The surface covered by this minibinder was a helical stretch of a Streptomyces GIY-YIG nuclease family protein, together with a neighbouring strand, adjoining loops and an arginine from another helix. The 89-residue starting design lay against it through helices 1 and 4 and served as the first lead. All structures and binding effects described here, however plausible, were computed rather than measured.

Target sequence: MVDIHTARTALYRLYDAEGVLLYVGITNMPNVRFATHRSKPWWKQVLRKEIEWFDTRQPAAEAEVLAIRNEQPLYNVTNSPWRSPAAES

Starting binder sequence: SPMATFLKILATLVGILAKFGKDPKALKFVRKTLIKNVRKYMPPGKGRKYAKRVKALEGKSPKKQLAGLLDILDDVLSEAEAMAEEEAQ

The two are predicted to dock like this:
Amino acid sequence: MVDIHTARTALYRLYDAEGVLLYVGITNMPNVRFATHRSKPWWKQVLRKEIEWFDTRQPAAEAEVLAIRNEQPLYNVTNSPWRSPAAES
Amino acid sequence: SPMATFLKILATLVGILAKFGKDPKALKFVRKTLIKNVRKYMPPGKGRKYAKRVKALEGKSPKKQLAGLLDILDDVLSEAEAMAEEEAQ
């Protein structure tokens, strides 16, 4: 079932019902990673998942960094939504 | 390859939790198996760190153990996928 050596890397975006971007990540096993995300307090908000496949991990990782920077997903700072605005620089 | 084997084990543990995450016997099996395999496949410092996190779940309610195991597996899967890519190169 899992073909890790030939698997491409997915960049995924998770959105709520209002289209707010909740989380961005990369994985070569989206179904497994979504199952582990069930532990996150924000997981109940997820309505829509979008996936973009990359041939290798490196371009997916670069796209992940840019997406987090430019699109400002709510929960990517490792469950730290409490971070003050003064610490966001 | 060793990292492909590790990823298959991790994916299997997530599947067990998805199916049997309320069962104390399944939780114990996943804890023991995860501790063994992070120590076997990850660099020693990281293996010890993750094993300690898993051990800290012992004695907690099944719901807390499930949530904690899924959270730990999320982190371990991310690192193992990166390690598997490096191994393939």
């Amino acid at each position: 079932m899992v073909d890790i050596h030939t698997a491409r890397t997915a960049l995924y975006r998770l959105y709520d019902a209002e289209g707010v971007l909740l989380y961005v990540g990369i994985t070569n096993m989206p179904n497994v990673r979504f199952a582990t995300h069930r532990s996150k307090p924000w997981w109940k908000q997820v309505l829509r998942k979008e996936i973009e496949w990359f041939d290798t991990r490196q371009p997916a990782a670069e796209a992940e960094v840019l997406a987090i920077r430019n699109e400002q997903p709510l929960y990517n700072v490792t469950n730290s939504p409490w971070r003050s605005p003064a610490a966001e620089s | 390859s060793p990292m492909a084997t590790f990823l298959k084990i991790l994916a299997t543990l997530v599947g067990i939790l998805a199916k049997f995450g309320k069962d104390p016997k399944a939780l114990k099996f996943v804890r023991k198996t995860l501790i063994k395999n992070v120590r076997k496949y990850m660099p020693p410092g990281k293996g010890r760190k993750y094993a300690k996190r898993v051990k800290a779940l012992e004695g907690k309610s099944p719901k807390k153990q499930l949530a904690g195991l899924l959270d730990i597996l999320d982190d371990v899967l991310s690192e193992a996928e990166a390690m598997a890519e490096e191994e393939a190169q």

The first mutant changed binder Val14 to Gln in helix 1, where the valine had rested against target Val32 and Thr36. Predicted affinity decreased sharply. No reliable binding pose emerged, probably because a longer, polar side chain suited this small, largely nonpolar patch poorly.

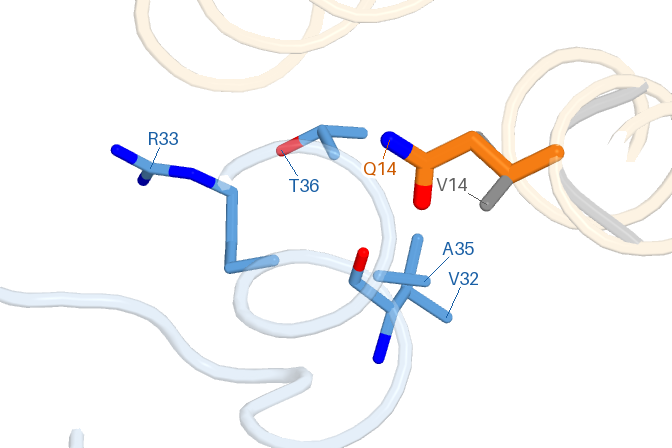
Val14 to Gln, overlaid on the lead's pose near target Val32 and Thr36, with the old side chain gray, the new one orange and target residues blue. Each close-up shows one of several predicted models, with close polar atoms joined by dashes; the text goes by what most predictions agree on, which may be fewer bonds.

Glu85 to Lys altered a helix 4 residue that lay against target Arg57. This mutant was predicted to bind far more weakly than the current lead. The lysine still touched Arg57, suggesting that the cost came from placing like charges together.

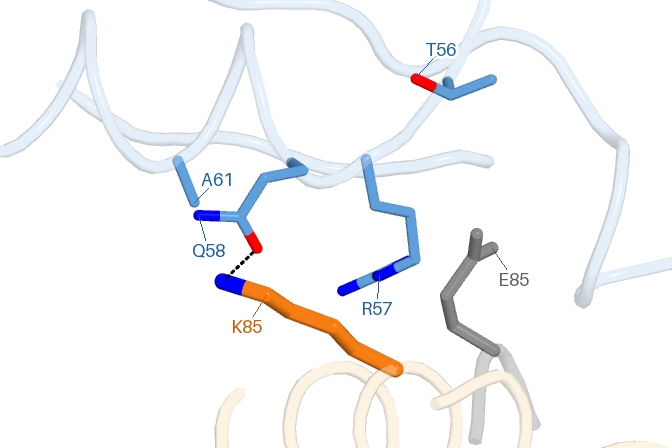
Glu85 to Lys, with target Thr56, Arg57, Gln58 and Ala61.

The adjacent swap, Ala84 to Val, involved a residue with no persistent target contact. It was predicted to be about neutral and was not kept. Valine made no lasting contact either, consistent with a position outside the interface.

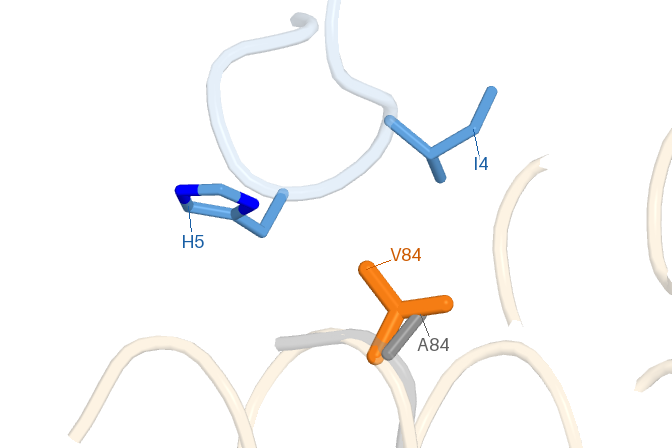
Ala84 to Val, with target Ile4 and His5.

Glu81 to Arg replaced a helix 4 glutamate that nestled against target Thr27 and Asn28, hydrogen-bonded to the former and to the backbone of the latter, and formed a salt bridge with target Arg57. The mutant underperformed severely in silico and could not be placed with confidence. An arginine side chain would be expected to lose the hydrogen bonds that glutamate accepted and to repel Arg57.

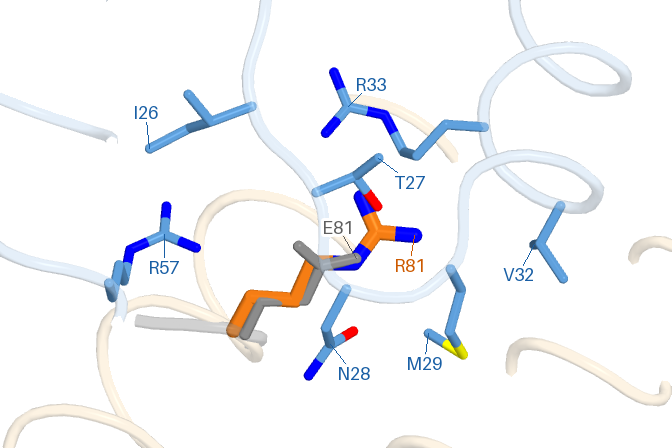
Glu81 to Arg, overlaid on the lead's pose near target Thr27, Asn28 and Arg57.

Ser1 to Tyr was combined with Leu77 to Asn. The serine, at the binder's N terminus, had no stable target contact, whereas the helix 4 leucine leaned on target Val32 and Arg33. Together the swaps were predicted to be strongly deleterious, leaving no dependable pose. Loss of the leucine's hydrophobic packing was the likelier cause, although neither swap was tested alone.

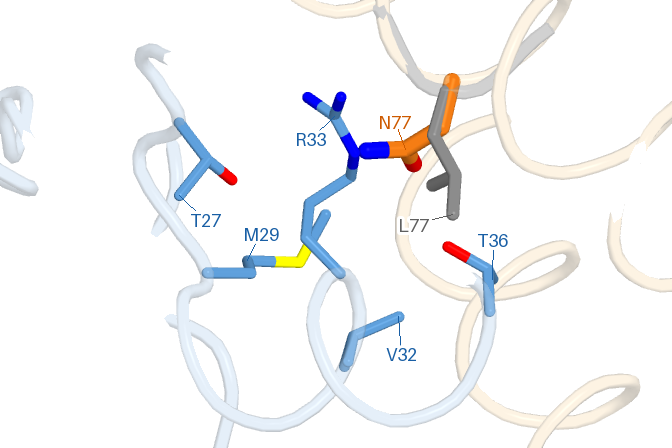
Leu77 to Asn, overlaid on the lead's pose near target Val32 and Arg33.

Ser1 to Pro and Glu85 to Leu changed the same free terminus and the glutamate beside target Arg57. Predicted affinity decreased. Pro1 made no persistent contact, while Leu85 reached target Thr6 and Ala7 as well as Arg57. The wider packing may not have repaid the loss of negative charge, but an effect of the proline could not be excluded.

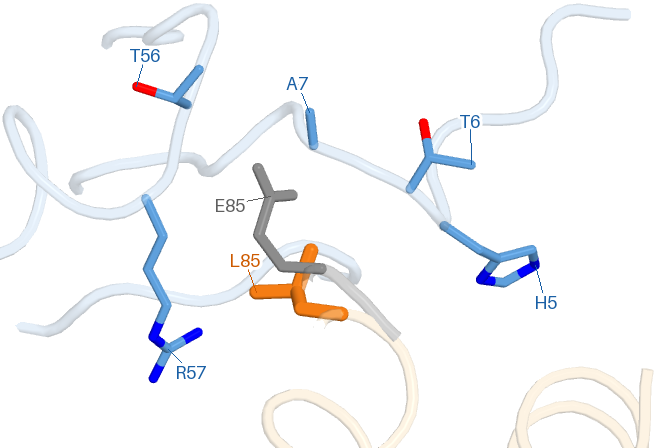
Glu85 to Leu, with target Thr6, Ala7 and Arg57.

Another mutant paired Asp71 to Tyr with Glu81 to His, both in helix 4. Asp71 had made a backbone hydrogen bond to target Ser39 and a salt bridge with target Lys40, while Glu81 had engaged target Thr27, Asn28 and Arg57. The pair was predicted to bind much more weakly, and its placement was uncertain. Removing acidic partners from both ends of the site plausibly explained this, though each swap's share was unknown.

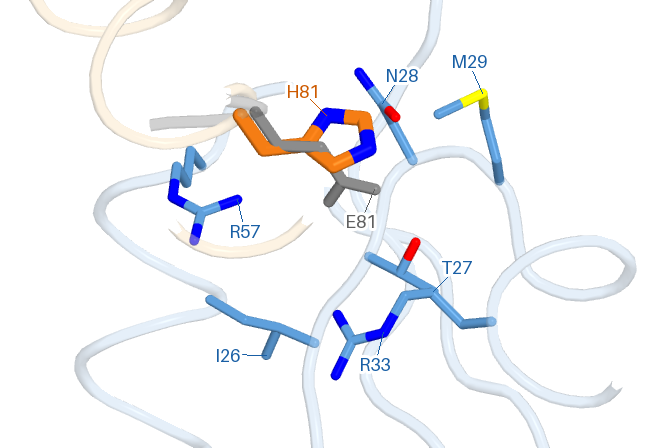
Glu81 to His, overlaid on the lead's pose near target Thr27, Asn28 and Arg57.

Glu81 to Gln exchanged the carboxylate facing target Thr27, Asn28 and Arg57 for an amide of nearly the same size. A large decrease in predicted affinity followed, with no well-defined pose. Glutamine can hydrogen-bond but cannot form a salt bridge, so the charge itself appeared to matter, in keeping with the arginine and histidine mutants.

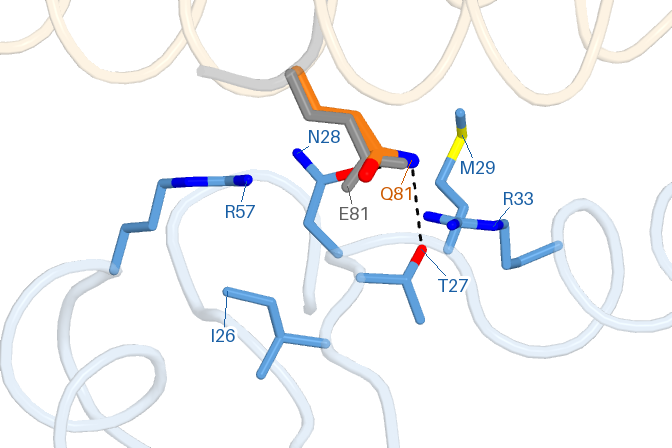
Glu81 to Gln, with target Thr27, Asn28, Arg33 and Arg57.

Leu77 to Phe enlarged the side chain lying against target Val32 and Arg33. The mutant underperformed the current lead in silico. The ring kept those neighbours and added target Met29, and binder Glu81 gained a salt bridge with Arg33, so the contacts did not explain the loss. Leucine's shape may simply have fitted better.

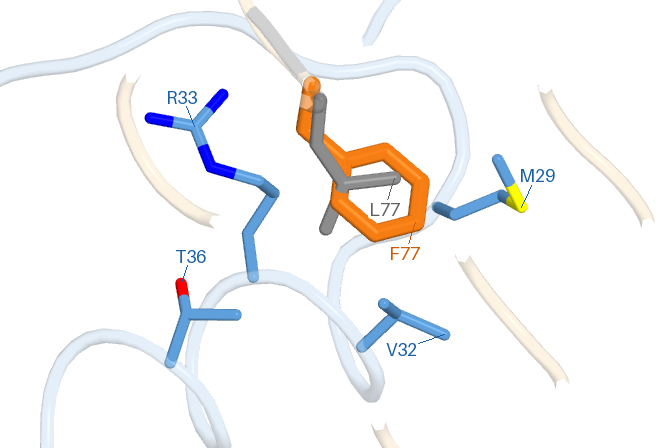
Leu77 to Phe, with target Met29, Val32, Arg33 and Thr36.

Ser78 to Asp and Glu85 to Asp were introduced together in helix 4. The serine had only grazed target Arg33 and Arg57, and the glutamate had rested on Arg57. Predicted affinity increased, and this mutant became the current lead, carrying both swaps forward. Asp78 formed a salt bridge with Arg33, Asp85 stayed against Arg57, and binder Ala11 now met target Val32. Added negative charge beside the arginines was a reasonable explanation, but the swaps' contributions were not separated.

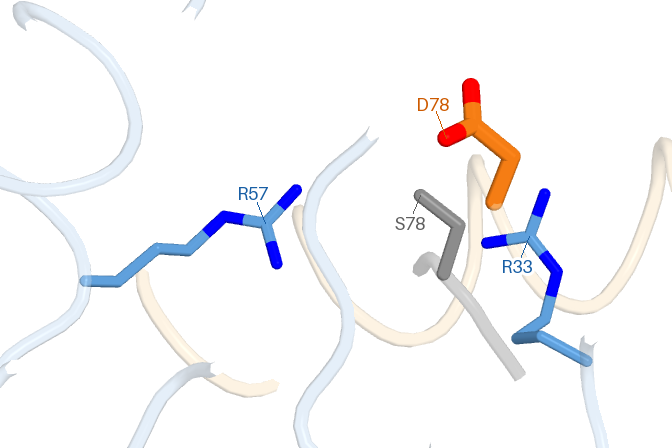
Ser78 to Asp, with target Arg33 and Arg57.

On this background, Leu70 to Gln was paired with Asp74 to Glu. Both original helix 4 residues touched target Thr36, and Asp74 also hydrogen-bonded to target Thr36 and His37 and formed salt bridges with target Arg33 and Lys40. The combination was predicted to be highly deleterious, and no trustworthy pose was obtained. Since the charge was preserved, the longer acid may have disturbed a closely fitted network, or the glutamine may have cost nonpolar packing.

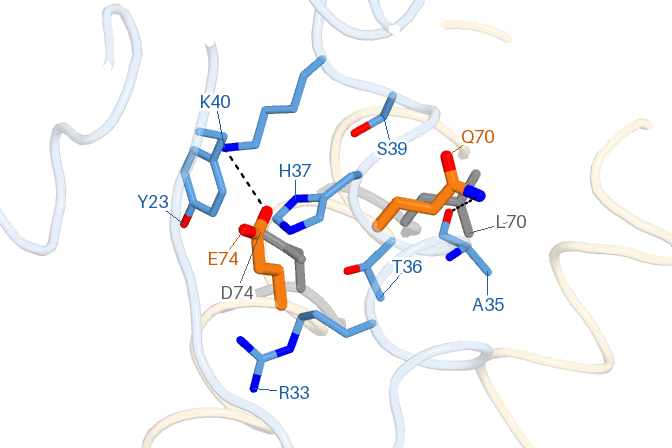
Asp74 to Glu and Leu70 to Gln, with target Arg33, Thr36, His37 and Lys40.

Asp74 to Tyr changed only the aspartate held among target Arg33, Thr36, His37 and Lys40. Predicted affinity decreased steeply, and the binder's position became uncertain. A bulky, neutral ring presumably could neither pair with the flanking positive charges nor reproduce the aspartate's hydrogen bonds.

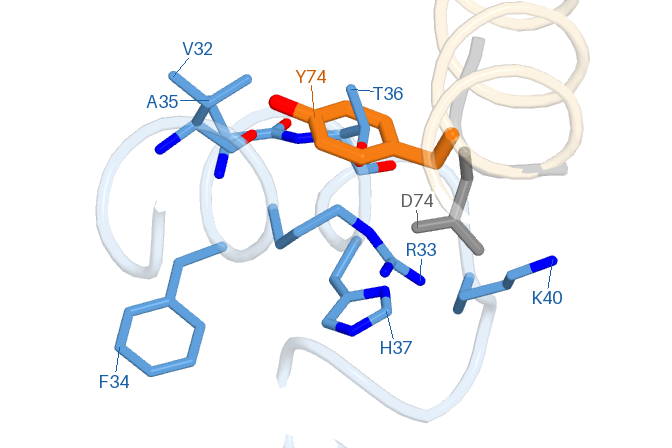
Asp74 to Tyr, overlaid on the lead's pose near target Arg33, Thr36, His37 and Lys40.

Leu70 to Pro replaced the leucine adjoining target Thr36. This mutant was predicted to bind more weakly. Proline contacted target Thr36 and Ser39, but binder Leu77 lost its packing against target Val32. Lacking a backbone amide hydrogen, proline may have perturbed helix 4.

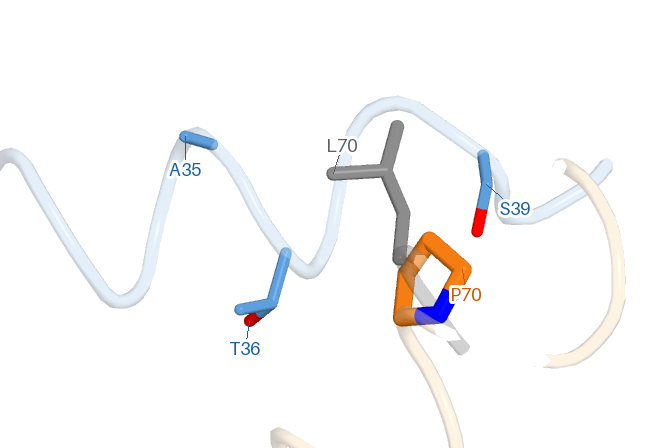
Leu70 to Pro, with target Ala35, Thr36 and Ser39.

In helix 1, Leu7 to Asn altered the side chain seated on target Met29. The swap was predicted to be deleterious. Asparagine only brushed Met29, and the contact between binder Leu77 and target Val32 again disappeared. A shorter, polar residue was probably a poor partner for the hydrophobic methionine.

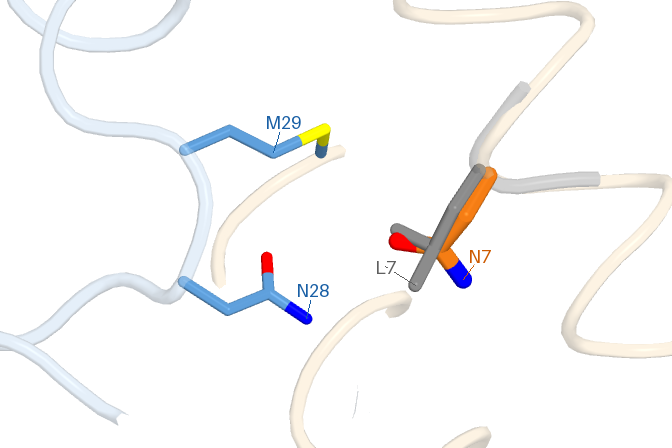
Leu7 to Asn, with target Asn28 and Met29.

Ala82 to Val enlarged a helix 4 residue that had only marginal contact with target Arg57. The mutant was predicted to bind more tightly and became the current lead. Valine likewise scarcely reached Arg57, and binder Leu77 no longer packed against target Val32, so the contacts offered no explanation for the gain. That lost packing was evidently not enough by itself to make a mutant underperform.

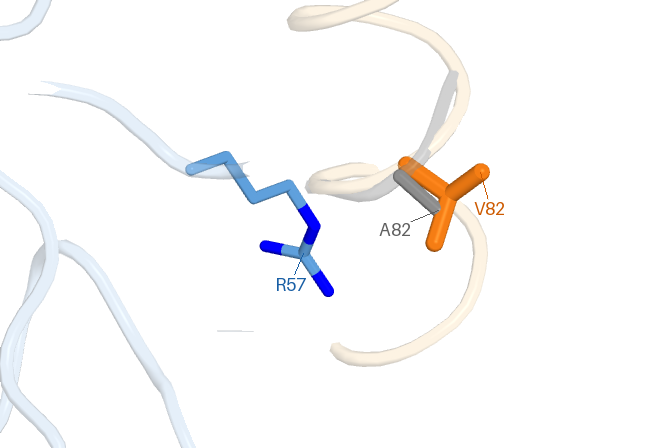
Ala82 to Val, with target Arg57.

With Val82 retained, Leu70 to Ile and Asp74 to Thr changed the leucine beside target Thr36 and the aspartate linking target Arg33, Thr36, His37 and Lys40. The mutant underperformed by a wide margin in silico and gave no reliable pose. Loss of the aspartate's network would fit the other mutants at position 74, although both new residues are beta-branched and might also have weakened the helix.

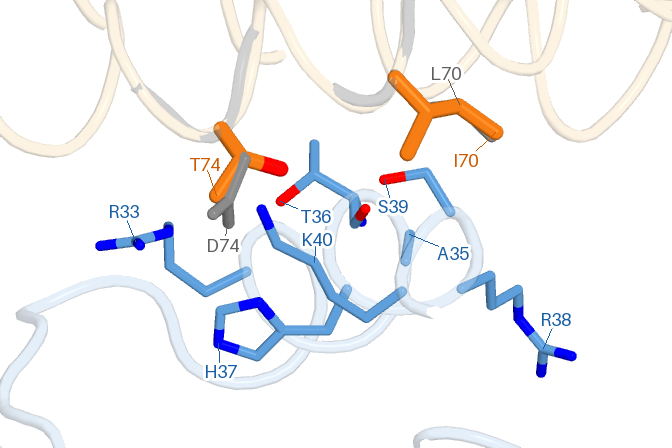
Asp74 to Thr and Leu70 to Ile, overlaid on the lead's pose near target Arg33, Thr36, His37 and Lys40.

Asp85 to Trp replaced the acid lying against target Arg57. Predicted affinity decreased greatly. The tryptophan settled against target Ala61 and Trp82, and the binder shifted. Binder Ala4 and Lys8 met target Ile4 and Met1, respectively, and binder Asp74 gained a hydrogen bond to the backbone of target His37. Meanwhile, binder Leu7 and Leu70 lost their packing against target Met29 and Thr36, and binder Glu81 lost its hydrogen bond to target Thr27. The large ring seemed to have drawn the binder into a less favorable arrangement.

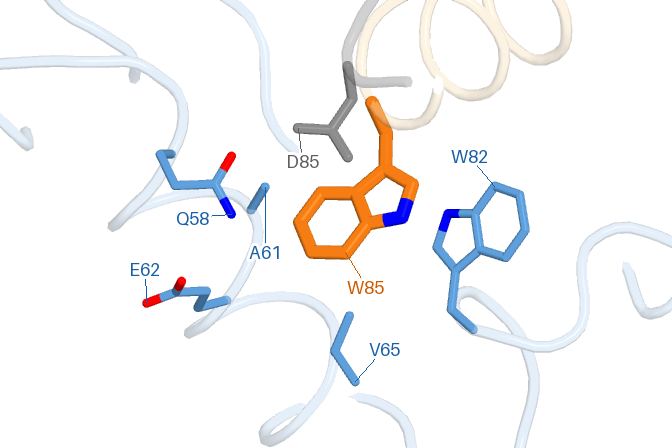
Asp85 to Trp, with the previous binder overlaid on the new pose near target Ala61 and Trp82.

The best design overall carried Ser78 to Asp, Ala82 to Val and Glu85 to Asp. It was predicted to bind far more tightly than the starting design, through a confidently modelled interface.

Final binder sequence: SPMATFLKILATLVGILAKFGKDPKALKFVRKTLIKNVRKYMPPGKGRKYAKRVKALEGKSPKKQLAGLLDILDDVLDEAEVMADEEAQ

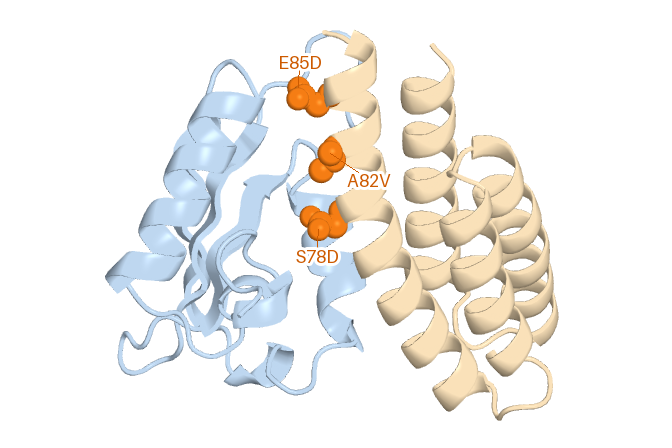
The final complex, with the target pale blue, the binder pale orange and the side chains that differ from the start as orange spheres.

Taken together, the predictions favored an acidic face on binder helix 4, matched to the target's basic residues. Binder Asp74, between target Arg33 and Lys40, and binder Glu81, joining target Thr27, Asn28 and Arg57, appeared central, as every mutant that altered either suffered a large predicted loss. Binder Asp71, Asp78 and Asp85 extended this face toward target Lys40, Arg33 and Arg57, respectively. Alongside it, the models favored aliphatic side chains, with binder Leu7 on target Met29, binder Ala11 and Val14 on target Val32, binder Val14 and Leu70 on target Thr36, and binder Leu77 on target Arg33. Valine was preferred to alanine at binder position 82, for no evident reason. The predictions argued against neutralizing or reversing the binder's interface acids, making its hydrophobic contacts polar, putting proline at position 70, or placing large aromatic rings at positions 74, 77 or 85, even where a ring brought new contacts.